Tuning a minibinder against a murein transglycosylase

The starting design is a 68-residue helical minibinder that rests its second and third helices, and the tail after them, against a mostly helical face of a murein transglycosylase from Sphingomonadaceae.

Target sequence: MGQCIRQAAAGRTWLERTLWGLRDQEAGWIGAEVLNTNGSYDLGPLQINSSWVPKLAALTGRSARDVRFWLINDPCFNVQAARWIFLSGLSVTGDYWKAIGVYHSPTGWRQRRYVTSVVDHLQRRFGAAMFDK

Starting binder: MSEEKKEAREEIKELIEKLKKALDDGEKKEVLKLVKKVNDIKDDDDEEAWKKLEKYLDKALDFLEFKR

Here is the predicted structure of the unmutated complex.
């Protein structure tokens, strides 16, 4: 995981730390296929929802079947997908904490509970100095 | 109303008051401590109490922004 996260962040410390916070919160694993109540699955180490498979297939020029397989079994592909999803949310929202929230869910008070959990993970891993402006 | 809902509602009220004070004082470490306590509150369906907390959580998160 560490090498995959470092590669995906490509020298951006804030993004590397973000991906660690999301990984800690999602607590997935290589091979994970976790069924959701709506029939979708959360896939791999960063729990990428299967609804993203069509967009990731279009982005990569690969089949949906191959993309789904790699999300489950390739930790570096999984982390790259998580990076793309997070950065897309950041572009749309224009706000770091909103981007964290929409990574988990599009709306709701439970979205903010997710964000507070990620704050806790970030502080435990990187310390309060991470939040110095 | 169950004992668990009464306890959760009181925890939310206390957390809001402490968050207000910590934000007013600019105490980053206290804000971080209080934000983490949200994860300890039992998940119940008191939407009104959570909406009130949500307002102060948004302010706390704005306070906790870091440079990119």
């Amino acid at each position: 995981m560490g090498q995959c996260i470092r590669q995906a962040a490509a020298g951006r410390t804030w993004l590397e730390r973000t991906l660690w916070g999301l990984r800690d919160q999602e607590a997935g694993w290589i091979g994970a296929e976790v069924l959701n109540t709506n029939g979708s699955y959360d896939l791999g180490p960063l729990q990428i929802n299967s609804s993203w498979v069509p967009k990731l297939a279009a982005l990569t020029g690969r089949s949906a079947r191959d993309v789904r397989f790699w999300l489950i079994n390739d930790p570096c592909f999984n982390v790259q997908a998580a990076r793309w999803i997070f950065l897309s949310g950041l572009s749309v929202t224009g706000d770091y904490w909103k981007a964290i929230g929409v990574y988990h869910s599009p709306t709701g008070w439970r979205q903010r509970r997710y964000v507070t959990s990620v704050v806790d993970h970030l502080q435990r891993r990187f310390g309060a100095a991470m939040f110095d402006k | 109303m169950s004992e668990e809902k009464k306890e959760a509602r009181e925890e939310i009220k206390e957390l809001i008051e402490k968050l207000k004070k910590a934000l007013d004082d600019g105490e980053k470490k206290e804000v971080l401590k209080l934000v983490k306590k949200v994860n300890d509150i039992k998940d119940d369906d008191d939407e009104e109490a959570w909406k009130k907390l949500e307002k102060y959580l948004d302010k706390a998160l704005d306070f906790l922004e870091f440079k990119r």

On helix 2, the binder's L32 and V35 lie along a strip formed by target T116, V119, Q123, A128 and F131. On helix 3, binder E54 and D58 form salt bridges with target R112, while L61 meets target W97 and V115. The tail's L64 and F66 gather around target F131. Nothing here is measured in a lab: structures are computed, and each outcome is a model's judgement of the interface.

What does L61→Y, on helix 3, do? Prediction: the candidate is expected to bind more weakly. Leucine touches target W97 and V115, whereas the tyrosine version cannot be placed reliably. Its polar hydroxyl may be unwelcome in this greasy spot.

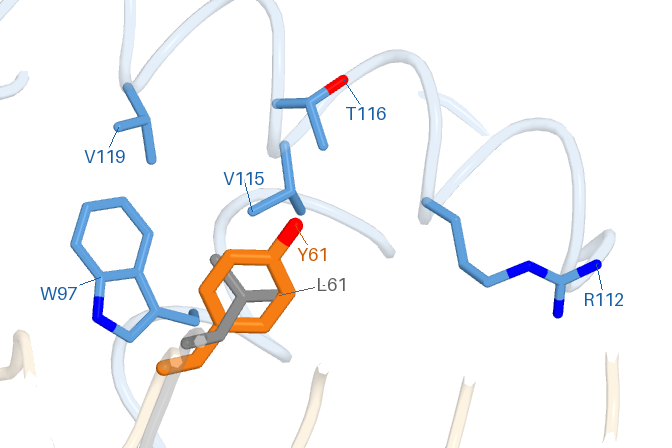
L61→Y near target W97, V115 and V119, with the old side chain gray, the new one orange and target residues blue. Throughout, dashed lines are the polar contacts of just the one model drawn; some don't hold up in repeat predictions, and the text doesn't count them.

How about L32→A on helix 2 with E65→K in the tail? Prediction: a large loss. Leucine covers target Q123, A128 and F131, and glutamate sits near the like-charged target D95. No dependable binding arrangement remains. Lost hydrophobic bulk is a plausible cause, though the substitutions are not separated.

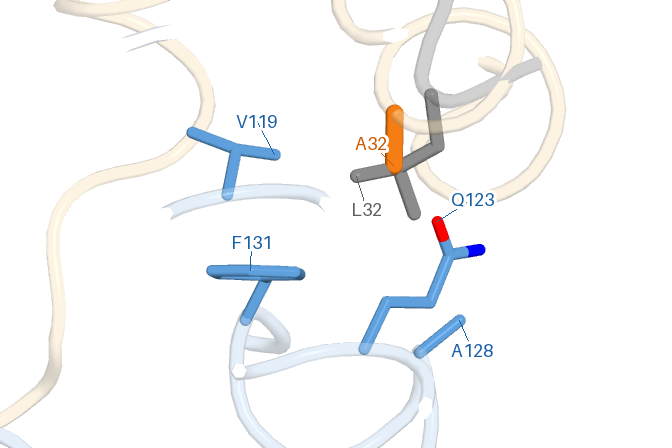
L32→A beside target Q123, A128 and F131.

What if the tail takes L64→V? Prediction: the modelled interface deteriorates sharply. Leucine leans on target F131, and with valine the binder's placement becomes uncertain. The shorter side chain may not reach the ring.

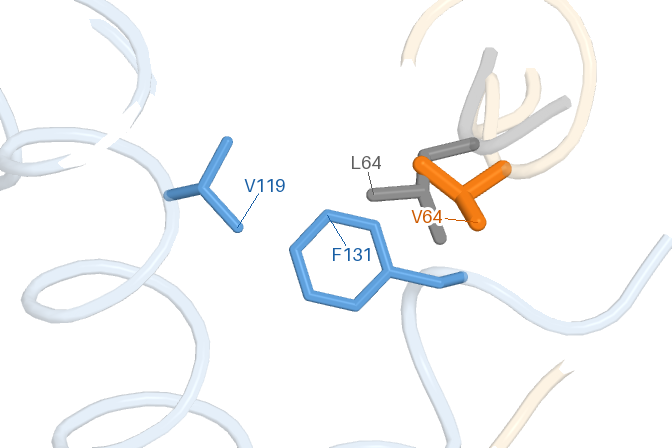
L64→V with target V119 and F131.

And L64→I with its helix 3 neighbour F63→I? Prediction: harmless, but no gain, so the starting design remains the current lead. I64 keeps the contact with target F131 and adds a backbone hydrogen bond to W97, while position 63 gives up only a faint touch on target K133. Elsewhere, binder K28 loses its salt bridge to target D132.

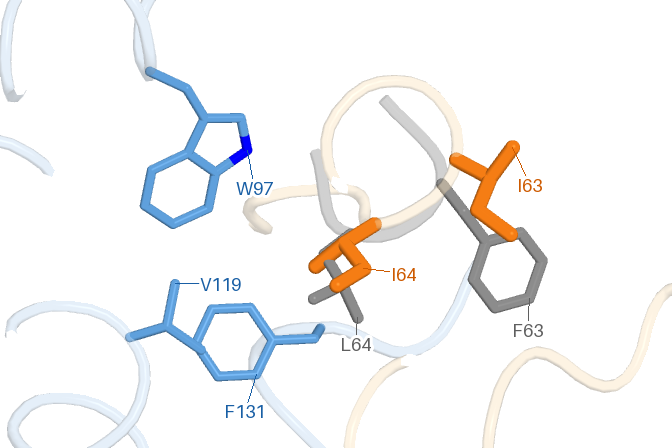
L64→I and F63→I with target W97, V119 and F131.

What comes of F66→Y in the tail? Prediction: harmful. Phenylalanine nestles among target Y96, M130 and F131, but tyrosine leaves the complex ill-defined. The only addition is a hydroxyl, which is probably costly to bury there.

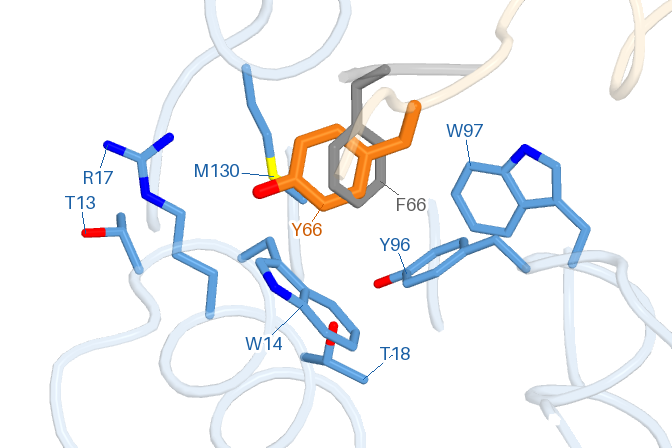
F66→Y among target W14, Y96, W97 and M130.

What about F66→I, together with E11→K on helix 1? Prediction: tighter binding, and this becomes the current lead. I66 keeps target Y96, M130 and F131 and also reaches W97, while binder L64 gains a backbone hydrogen bond to that tryptophan. Position 11 has no lasting contact before or after, so a better-fitting tail is the likelier explanation, though it is not isolated.

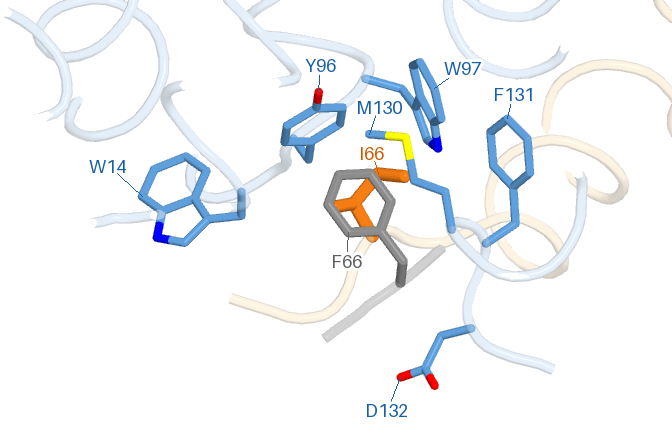
F66→I among target Y96, W97, M130 and F131.

Does F63→I matter on its own? Prediction: essentially no change, and it is not kept. Phenylalanine has no stable partner and isoleucine only grazes target F131, suggesting that this position contributes little.

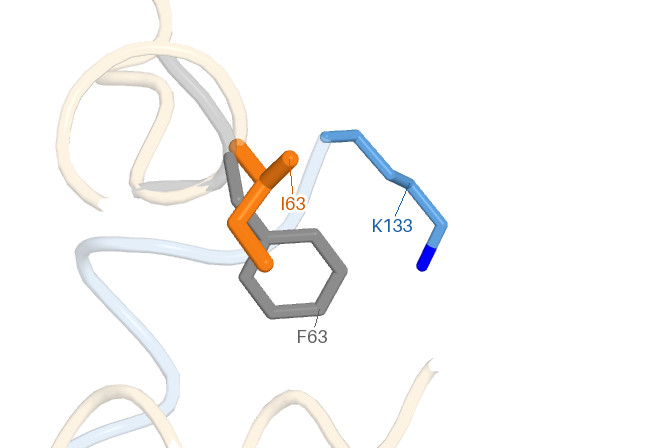
F63→I near target K133.

What happens with V35→I on helix 2 plus L61→F? Prediction: the modelled interface improves, and both are carried forward. I35 touches the same target T116 and V119 as valine. F61 retains target W97 and V115 and spreads onto R112 and T116. Together, the larger hydrophobic side chains may fill the space over this target helix more completely, without tyrosine's hydroxyl.

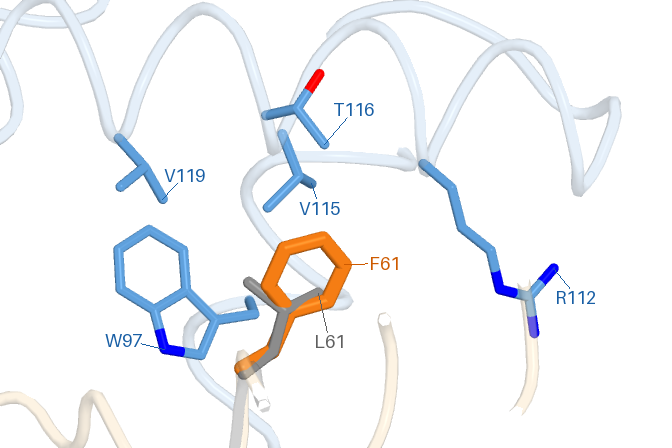
L61→F against target W97, R112, V115 and T116.

How does L64→F fare? Prediction: weaker binding. Phenylalanine preserves both the contact with target F131 and the backbone bond to W97, but binder K28 and N39 lose hydrogen bonds to target A128 and T116. The ring may nudge helix 2 out of position.

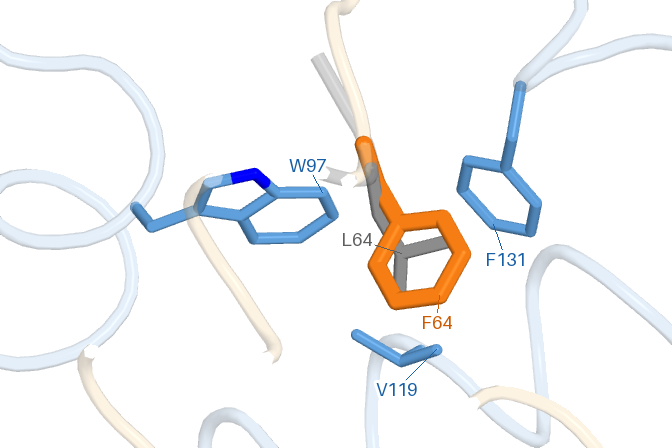
L64→F with target W97, V119 and F131.

What do K28→I and L32→A do to helix 2? Prediction: the candidate should bind much more weakly. Lysine's hydrogen bonds to the target backbone at A128 and F131 give way to a simple contact with F131. Alanine only brushes target V119 and Q123, leaving leucine's patch mostly uncovered. Either change could loosen this end of the helix.

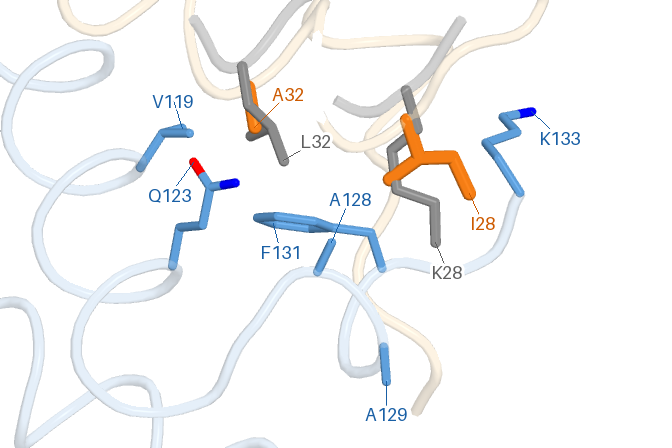
K28→I and L32→A near target Q123, A128 and F131.

What if L32→W is paired with D62→P on helix 3? Prediction: strongly harmful. Tryptophan meets the same target residues as leucine, but binder K28 loses its hydrogen bonds to the target backbone. Proline removes a like-charge pairing with target D95, yet makes no steady contact and tends to disrupt helices. Crowding, backbone strain or both could be responsible.

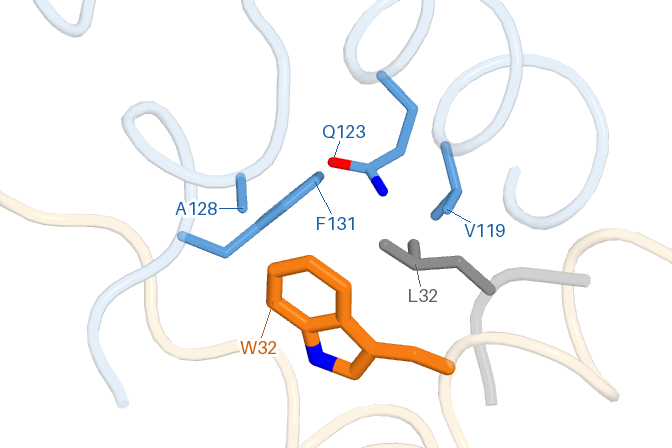
L32→W against target Q123, A128 and F131.

How does the tail respond to L64→Y and R68→W? Prediction: a large loss. In the current lead, L64 engages target W97 and F131, and R68 lies against target W14 and L90. With both aromatics, no trustworthy placement emerges. They may be too bulky, but the blame cannot be divided.

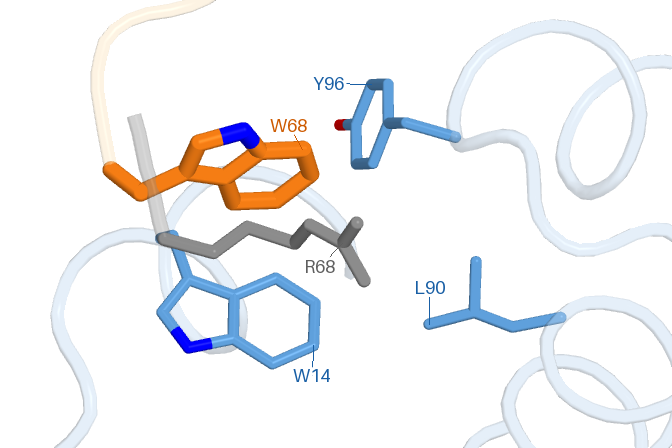
R68→W near target W14, L90 and Y96.

What about I41→L on helix 2 with E65→K? Prediction: a gain, giving a new current lead. Position 41 loses a marginal touch on target R113. E65 has a backbone hydrogen bond with target D132 but puts two negative charges close together, whereas K65 just skims target M130 through K133. Relief of that repulsion may help, and binder F61 now reaches target V119 too.

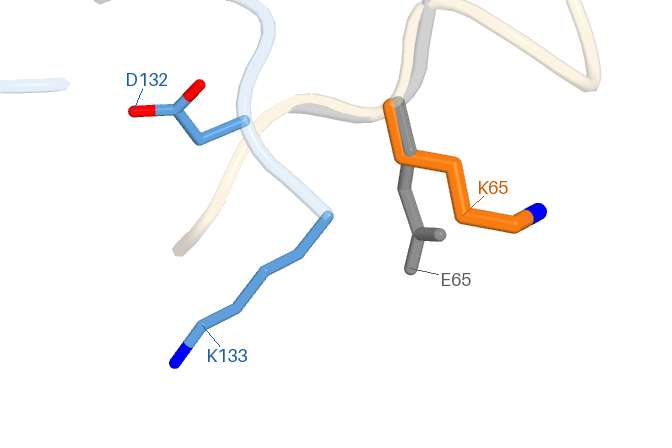
E65→K beside target D132 and K133.

What follows from N39→T on helix 2 and I66→M? Prediction: about the same binding, and neither is kept. Threonine holds target T116 but drops S117, while methionine holds target Y96 and M130 but drops W97 and F131. The contacts do not explain why this costs so little.

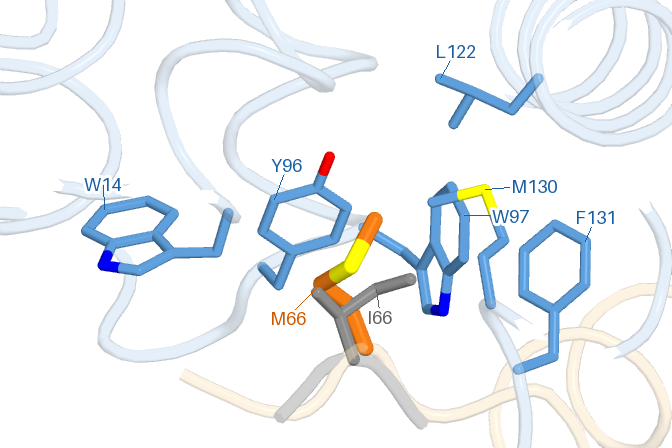
I66→M among target Y96, W97, M130 and F131.

What if I35→V and F61→L restore the original residues? Prediction: the modelled interface deteriorates greatly. Position 35 keeps its partners, but L61 holds only target W97 and V115, giving up T116 and V119. This again suggests that the pair's bulk matters, without separating their shares.

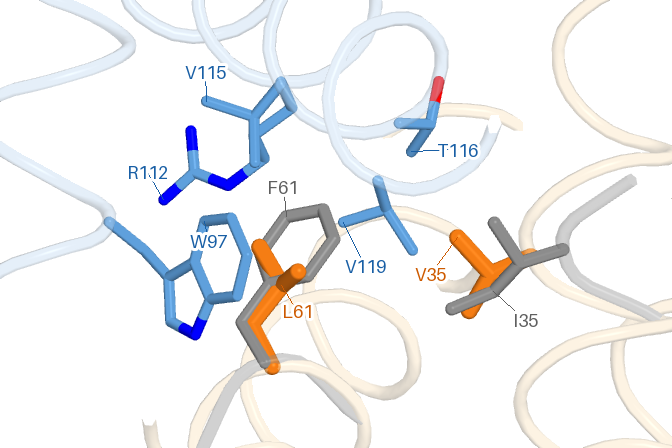
F61→L and I35→V with target W97, V115, T116 and V119.

How do L32→M and L64→I perform together? Prediction: a loss. Methionine lets go of target A128. I64 shifts from target F131 to W97 and V119 and loses its backbone hydrogen bond. Since L64→I appears harmless in an earlier pairing, methionine or the changed surroundings may be responsible.

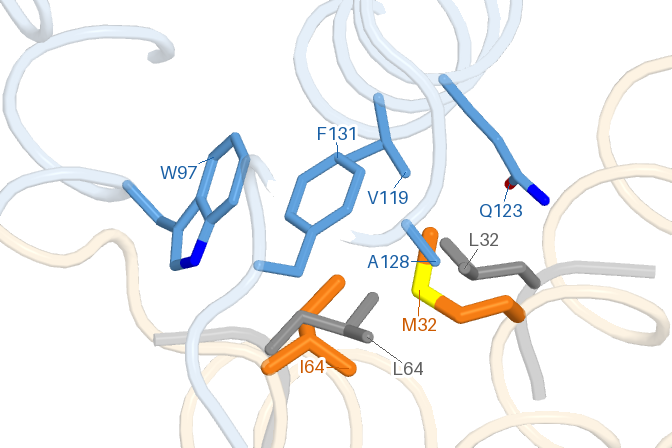
L32→M and L64→I with target W97, V119, A128 and F131.

What do E47→Q and F61→I do on helix 3? Prediction: weaker binding. Glutamine gives up glutamate's contact with target W109, and isoleucine keeps target W97 and V115 but misses T116 and V119. That fits a preference for phenylalanine's reach, although either substitution could contribute.

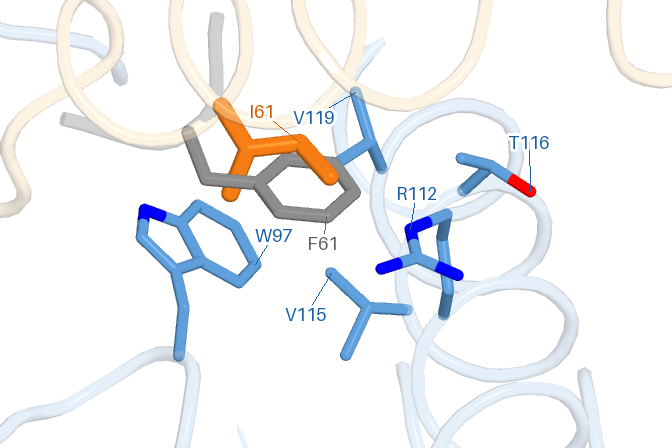
F61→I against target W97, V115, T116 and V119.

What about D45→F, in the loop between helices 2 and 3? Prediction: helpful, and it is kept. Aspartate's salt bridge to target R113 disappears and phenylalanine finds no steady partner, so its own contacts do not explain the gain. Helix 2 may settle differently, since binder K42 gains a hydrogen bond to target S117 and N39 now touches target D120.

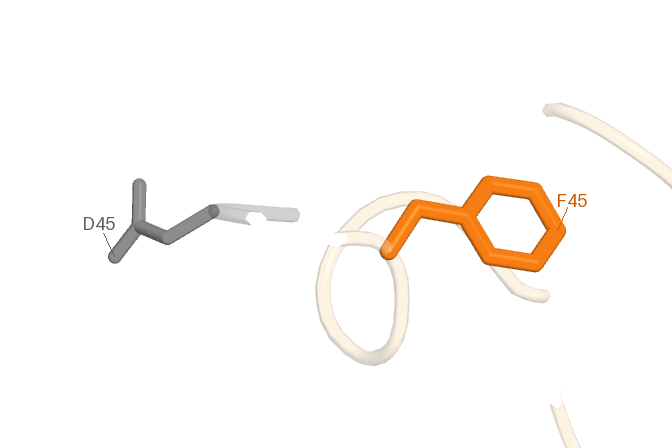
D45→F, with the old binder laid onto the new pose and no target residue close enough to draw.

This candidate is the best overall and is predicted to bind far more tightly than the start, with a confidently modelled interface. It carries E11→K, V35→I, I41→L, D45→F, L61→F, E65→K and F66→I.

Final binder: MSEEKKEAREKIKELIEKLKKALDDGEKKEVLKLIKKVNDLKDDFDEEAWKKLEKYLDKAFDFLKIKR

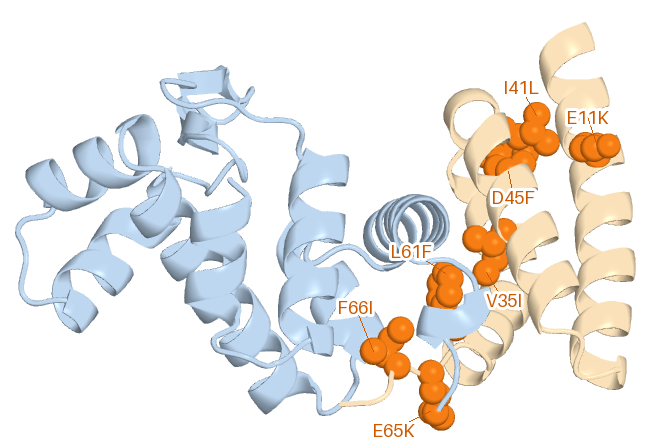
The final complex, with the target pale blue, the binder pale orange and side chains that differ from the start as orange spheres.

Against this target, the predictions favor a closely fitted hydrophobic surface. Binder F61 and I35 together cover target W97, V115, T116 and V119. Leucines at binder positions 32 and 64 flank target F131, and a nonpolar residue at 66, isoleucine or perhaps methionine, meets target Y96 and M130. Around that core, the best design keeps the acidic E54 and D58 against target R112, with hydrogen bonds from binder K28, N39 and K42.

The predictions disfavor tyrosine at binder positions 61 and 66, and valine or an aromatic ring at 64. Every candidate replacing L32 also fares worse, though always alongside another substitution. Position 63 tolerates isoleucine, and the acids at 45 and 65 appear dispensable.